# Nanobody design review: an HTH MerR-type domain

The target is an HTH MerR-type domain-containing protein from Desulfobacterales, possibly one domain of a longer chain. All structures and binding effects here are computed, and none has been tested by experiment.

Target sequence: MNIQDYSIGDTAKFSGASMKQIRNWEAKGYIPTADRVVSGDRSYRRFNLKQLELITSIKNLLDEGYTLPAAAEKAASEMR

Starting nanobody sequence: QVQLVESGGGVVQPGRSLRLSCAASGSNYVLLSEGWYRQAPGKQRELVASIDYFGRSTNYADSVKGRFTISRDNSKNTMYLQMNSLKPEDTAVYYCYARVLRRGRGALASSVDYWGQGTQVTVSS

Structure prediction before any mutation:
Amino acid sequence: MNIQDYSIGDTAKFSGASMKQIRNWEAKGYIPTADRVVSGDRSYRRFNLKQLELITSIKNLLDEGYTLPAAAEKAASEMR
Amino acid sequence: QVQLVESGGGVVQPGRSLRLSCAASGSNYVLLSEGWYRQAPGKQRELVASIDYFGRSTNYADSVKGRFTISRDNSKNTMYLQMNSLKPEDTAVYYCYARVLRRGRGALASSVDYWGQGTQVTVSS
Repeated sequence: MNIQDYSIGDTAKFSGASMKQIRNWEAKGYIPTADRVVSGDRSYRRFNLKQLELITSIKNLLDEGYTLPAAAEKAASEMR
Repeated sequence: QVQLVESGGGVVQPGRSLRLSCAASGSNYVLLSEGWYRQAPGKQRELVASIDYFGRSTNYADSVKGRFTISRDNSKNTMYLQMNSLKPEDTAVYYCYARVLRRGRGALASSVDYWGQGTQVTVSS
């Protein structure tokens, strides 16, 4: 019953993508803009399970030789 | 496929301890989190304790805080629930669960939840 949010560090570890890749994909619009949560004096990205699945799928497709635009499009369309 | 096998349940007197184990087997998945639920007769299944794969984030039901401790041995791919100071209200079937991320169709990833068959814990004098 718990909806689990993941930090960018945990998202990277589970997906195999680097944090730099995840930030880049967000900036380029290949993944949705992550929610931000304020804790103390810092703001942190939070990713839900669906975003983790998407990011992991993109990474898997890149590892199979897809270009990033193709991987992002394929992962997004097939995960609906 | 992932299989979860519980052990360690039994009948004990109030105030005693039990240690439940949940061994996970299978391949081609990334474990995201796991935990223990319990279901007493006539009640809904409730979360007892959960832990992430790295052991950094634990969560406990209020009714068990201070008495139960969840832990994980990654080398044995086994999760434990140490249950101290047991009370009759802890009587239930205890289920382990795991949430995993696994490769689905094509290269796509999806999350899947797995449940064990349950182990009975009975606390009575």

Both chains are numbered sequentially, without an antibody numbering scheme.

The starting design sits against a largely helical surface. Its CDR1 residues Val30 and Leu32 and its CDR2 residue Phe54 gather around target Phe14, while Arg56 pairs with target Asp10. CDR3 runs along the target helix spanning Leu49 to Glu64 and reaches Ala75 and Glu78 with Leu108. Each candidate is compared with the working design, the best so far, and all edits are to the nanobody.

## The Phe14 patch and the CDR3 helix contacts

The first candidate combines Val30 to Pro in CDR1 with Arg103 to Lys in CDR3, and predicted affinity decreases. Proline still rests on target Phe14, but lysine gives up the salt bridge to target Glu64 and only grazes Asn60. Other CDR3 contacts with target Leu49, Glu53 and Leu61 also disappear. Either edit could be responsible.

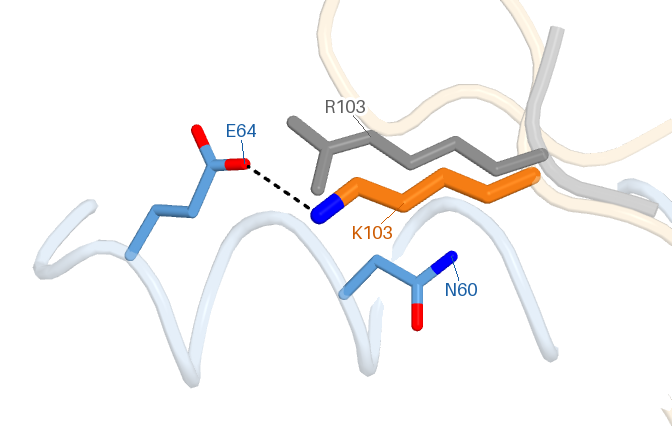
Arg103 to Lys near target Asn60 and Glu64, with the old side chain gray, the new one orange and target residues blue. Here and below, any dashes link polar atoms that lie close in one sampled model; the discussion ignores those that don't recur across predictions.

In CDR2, Asp52 to Ser with Tyr53 to Pro leaves predicted affinity about the same. Position 52 has no stable contact in either form. Proline meets target Phe14 more fully than tyrosine does, without evident gain, so the working design stands.

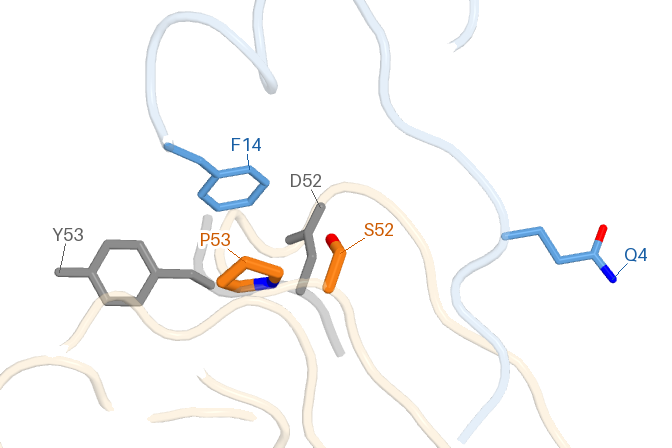
Tyr53 to Pro and Asp52 to Ser, with target Gln4 and Phe14.

Leu108 to Pro in CDR3 is predicted to diminish binding. Proline keeps target Glu78 but loses Ala75, while Ala107 loses its hold on target Asn60 and Arg103 its salt bridge. The constrained proline backbone may distort this part of the loop.

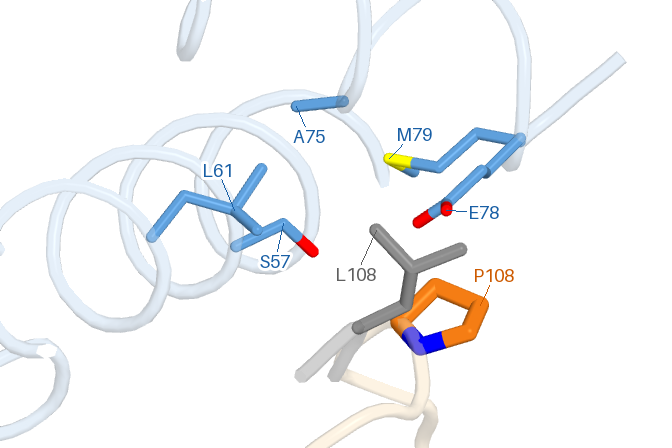
Leu108 to Pro among target Ser57, Leu61, Ala75, Glu78 and Met79.

Pairing Val30 to Ile with Ser33 to Phe in CDR1 has an essentially neutral predicted effect. Isoleucine lies against target Phe14 as valine does, and position 33 merely trades a glancing contact with target Gln4 for one with Asn2. Neither edit is kept.

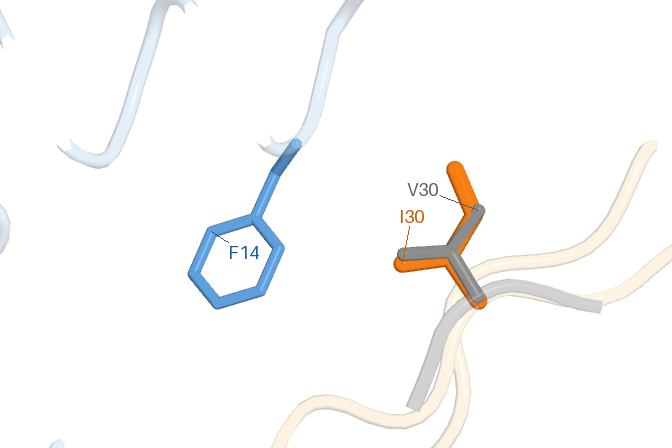
Val30 to Ile beside target Phe14.

With Leu101 to Asn in CDR3, predicted affinity decreases sharply. Leucine lies across target Leu52, Glu53 and Thr56, whereas the asparagine candidate has no reliable modeled placement. A polar amide is probably a poor substitute for this hydrophobic packing.

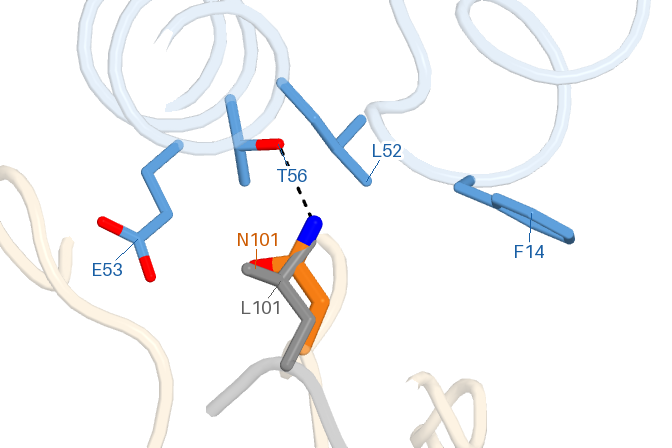
Leu101 to Asn, with target Phe14, Leu52, Glu53 and Thr56.

The predicted effect of Leu32 to Asp in CDR1 is strongly negative. Leucine spans target Phe14 and Leu52, and with aspartate the complex cannot be modeled confidently. Burying a charge between two nonpolar side chains is likely to be costly.

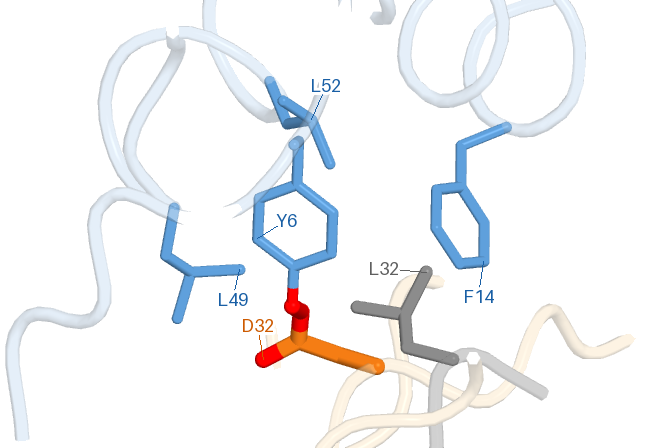
Leu32 to Asp, with target Tyr6, Phe14, Leu49 and Leu52.

Phe54 to Val in CDR2 barely changes predicted affinity. Valine keeps target Phe14 and exchanges Lys13 for Tyr6. Tyr53 gains contact with target Phe14 and Ala107 with Glu64, while Leu32 loses target Phe14 and Arg99 loses Leu49. These shifts may cancel out, and Phe54 stays.

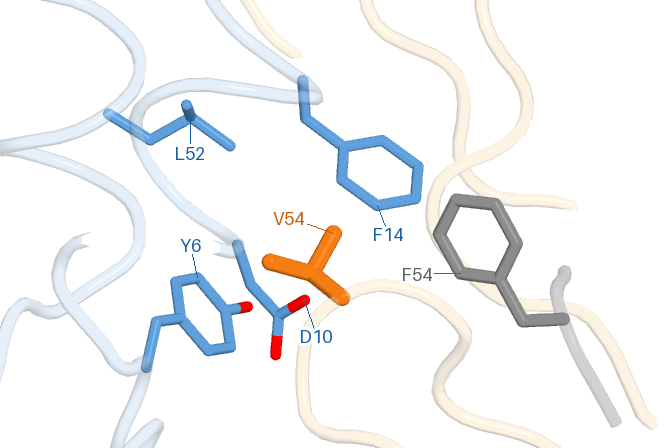
Phe54 to Val near target Tyr6, Asp10, Phe14 and Leu52, with the old binder laid onto the new pose.

## CDR3 between target Leu49 and Met79

Arg105 to Lys together with Leu108 to Ile is predicted to boost binding. Arg105 has no stable partner, but lysine lies against target Asp63 and Glu64, an acidic setting that should suit it. Isoleucine keeps target Glu78 and swaps Ala75 for Met79. Arg103 leaves target Glu64 to contact Ser15 and hydrogen-bond to the backbone of Lys13 and Phe14. The edits' shares cannot be separated, and both enter the working design.

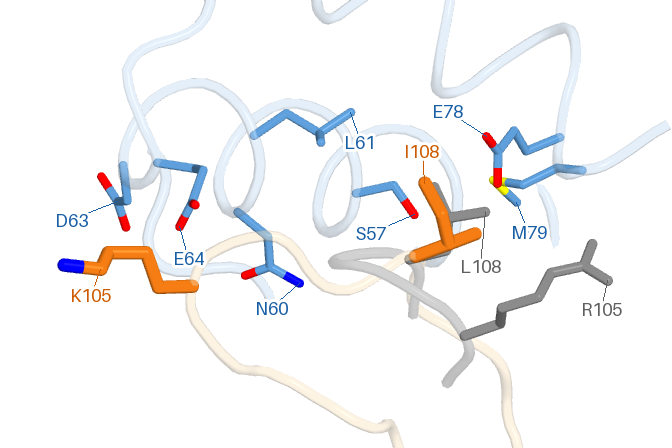
Leu108 to Ile and Arg105 to Lys, with target residues including Asp63, Glu64, Glu78 and Met79.

Predicted affinity decreases steeply for Leu101 to Arg with Gly106 to Arg. Before the edits, Leu101 covers target Leu52, Glu53 and Thr56, and Gly106 shares a backbone hydrogen bond with Asn60. Afterward there is no dependable pose. A polar group at 101 may again be at fault, though added bulk at 106 could also matter.

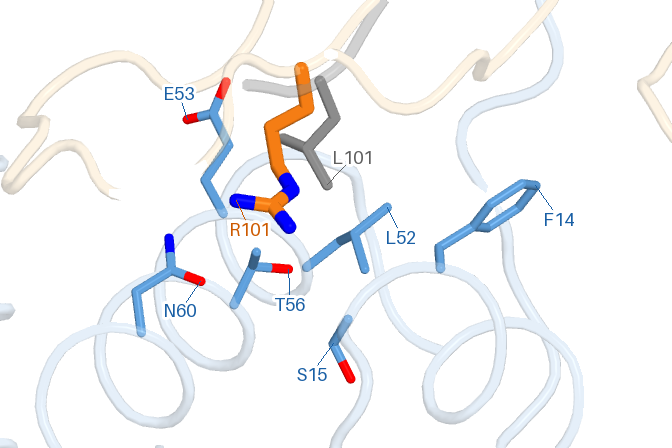
Leu101 to Arg laid onto the earlier design's pose, with target residues including Leu52, Glu53 and Thr56.

For Gly106 to Ser with Ser111 to Val, the predicted effect is positive. Ser106 hydrogen-bonds to target Glu78 in place of glycine's backbone bond to Asn60. Val111 loses serine's side-chain bond to target Glu53 but keeps the backbone bond and nestles against both Leu49 and Glu53. Arg103 returns to target Glu64, and Leu101 reaches Phe14. The new polar contact or the added packing could explain the gain, and both edits carry forward.

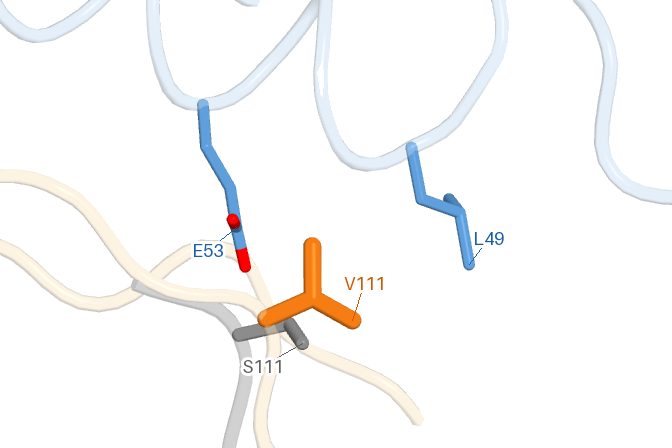
Ser111 to Val beside target Leu49 and Glu53.

## The Leu49 and Leu52 surface and its margins

Leu32 to Thr in CDR1, combined with Val111 to Ile in CDR3, is predicted to diminish binding greatly. Threonine still touches target Phe14 but no longer reaches Leu52, while isoleucine preserves valine's contacts with Leu49 and Glu53. A shorter, more polar residue at 32 is a plausible cause, but the pair does not isolate it.

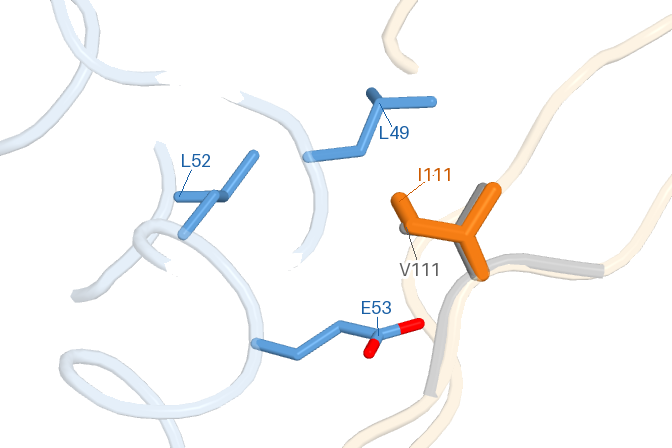
Val111 to Ile, with target Leu49, Leu52 and Glu53.

When Arg56 to Ser in CDR2 accompanies Arg99 to Phe in CDR3, predicted affinity decreases. Serine forfeits the salt bridge to target Asp10 and finds no replacement. Arg99 only brushes target Gln4 and Leu49, whereas phenylalanine settles against Asn2 and Leu49. Val111 loses target Leu49, perhaps displaced by the ring. Either loss may contribute, and the working design is unchanged.

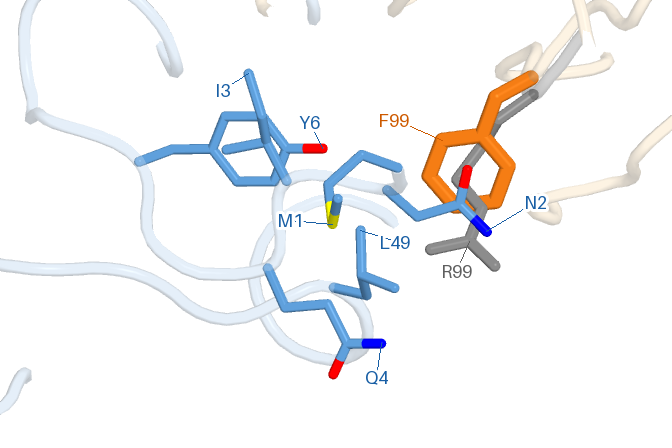
Arg99 to Phe near target Met1 through Gln4, Tyr6 and Leu49.

Arg56 to His on its own increases predicted affinity. Arginine pairs with target Asp10 but also sits near the like charge of Lys13. Histidine, usually neutral, hydrogen-bonds to Asp10 and probably relieves that repulsion. Phe54 leaves target Lys13 and gains Tyr6, Thr11 and Leu49, although Leu101 loses Phe14. His56 joins the working design.

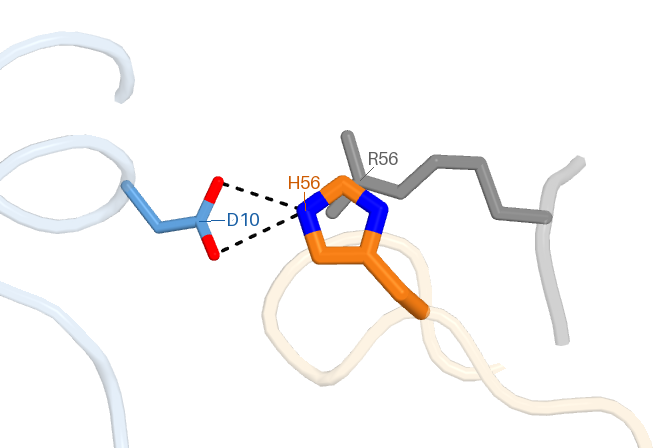
Arg56 to His beside target Asp10, with the old binder laid onto the new pose.

Leu32 to Asp, now made in this background, again has a strongly negative predicted effect. Leucine's packing against target Phe14 and Leu52 gives way to an unreliable pose, suggesting that the intervening edits do not make a charge tolerable here.

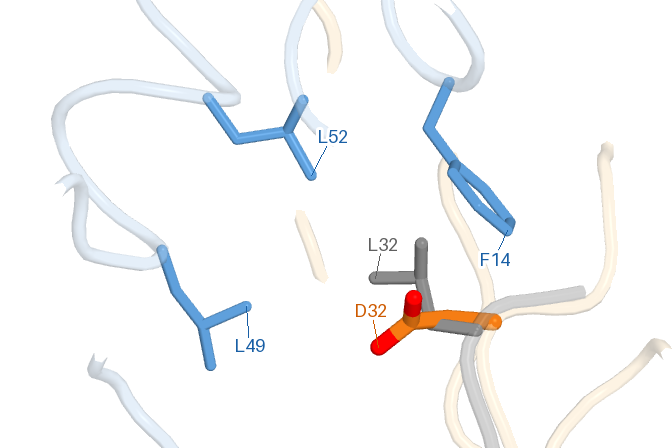
Leu32 to Asp laid onto the earlier design's pose, with target Phe14, Leu49 and Leu52.

Leu32 to Glu is predicted to diminish binding severely. The nanobody adopts a different pose, in which glutamate leaves target Phe14 and Leu52 and only skims Tyr6. Extra length apparently cannot make an acid suit this nonpolar patch.

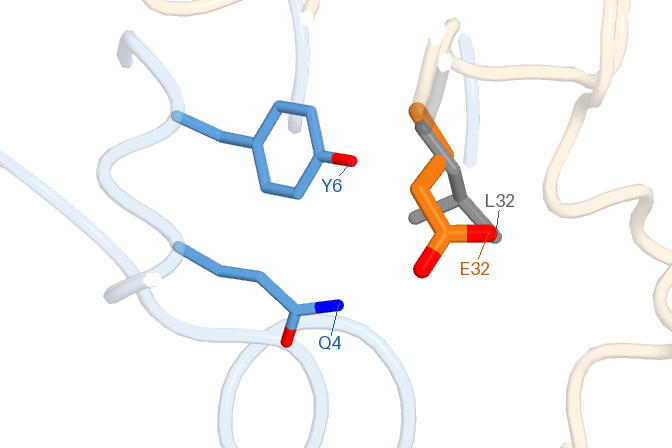
Leu32 to Glu near target Gln4 and Tyr6, with the old binder laid onto the new pose.

In CDR3, Arg103 to Asn with Val111 to Ile decreases predicted affinity. Arginine rests on target Asn60 and pairs with Glu64, while the shorter, neutral asparagine only hydrogen-bonds to Asn60. Isoleucine retains valine's contacts. The missing salt bridge may matter, but a cost from isoleucine cannot be excluded.

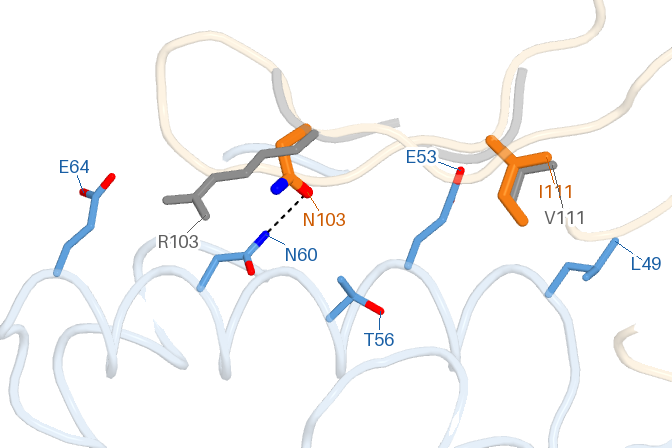
Val111 to Ile and Arg103 to Asn, with target Leu49, Glu53, Thr56, Asn60 and Glu64.

## The assembled interface

The best design carries Arg56 to His, Arg105 to Lys, Gly106 to Ser, Leu108 to Ile and Ser111 to Val. Its predicted binding is far stronger than the starting design's, and its interface is modeled with confidence.

Final sequence: QVQLVESGGGVVQPGRSLRLSCAASGSNYVLLSEGWYRQAPGKQRELVASIDYFGHSTNYADSVKGRFTISRDNSKNTMYLQMNSLKPEDTAVYYCYARVLRRGKSAIASVVDYWGQGTQVTVSS

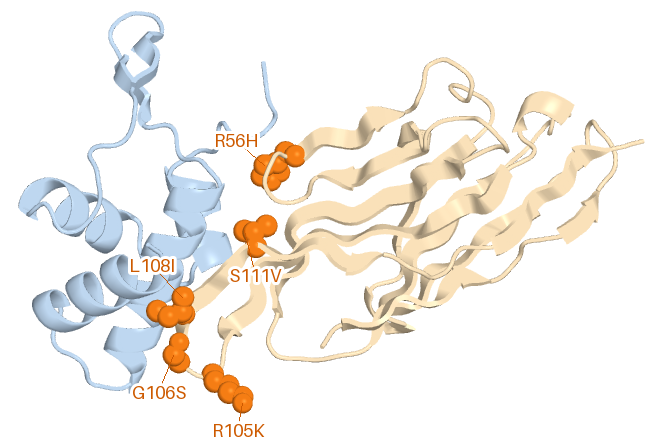
The final complex, with the target pale blue, the binder pale orange and side chains that differ from the start as orange spheres.

## What this target wants

The predictions favor a hydrophobic center, with nanobody Leu32 on target Phe14 and Leu52, and Leu101 on target Leu52, Glu53 and Thr56. Nanobody positions 30, 53 and 54 surround this center and appear more tolerant of nonpolar replacements.

At the edges, they favor His56, which bonds to target Asp10 without placing a full positive charge near Lys13, and Arg103, which can reach target Glu64. Along CDR3, they favor keeping the backbone hydrogen bonds from Ala107, Ala109 and Val111 to target Asn60, Ser57 and Glu53, respectively, and branched nonpolar side chains at 108 and 111. Support for Lys105 with Ile108, and Ser106 with Val111, applies only to the pairs.

The predictions argue most strongly against polar or charged side chains at nanobody positions 32 and 101, and also against proline at 108. Isoleucine at 111 warrants caution, since both candidates containing it lose predicted affinity, though each carries a second edit.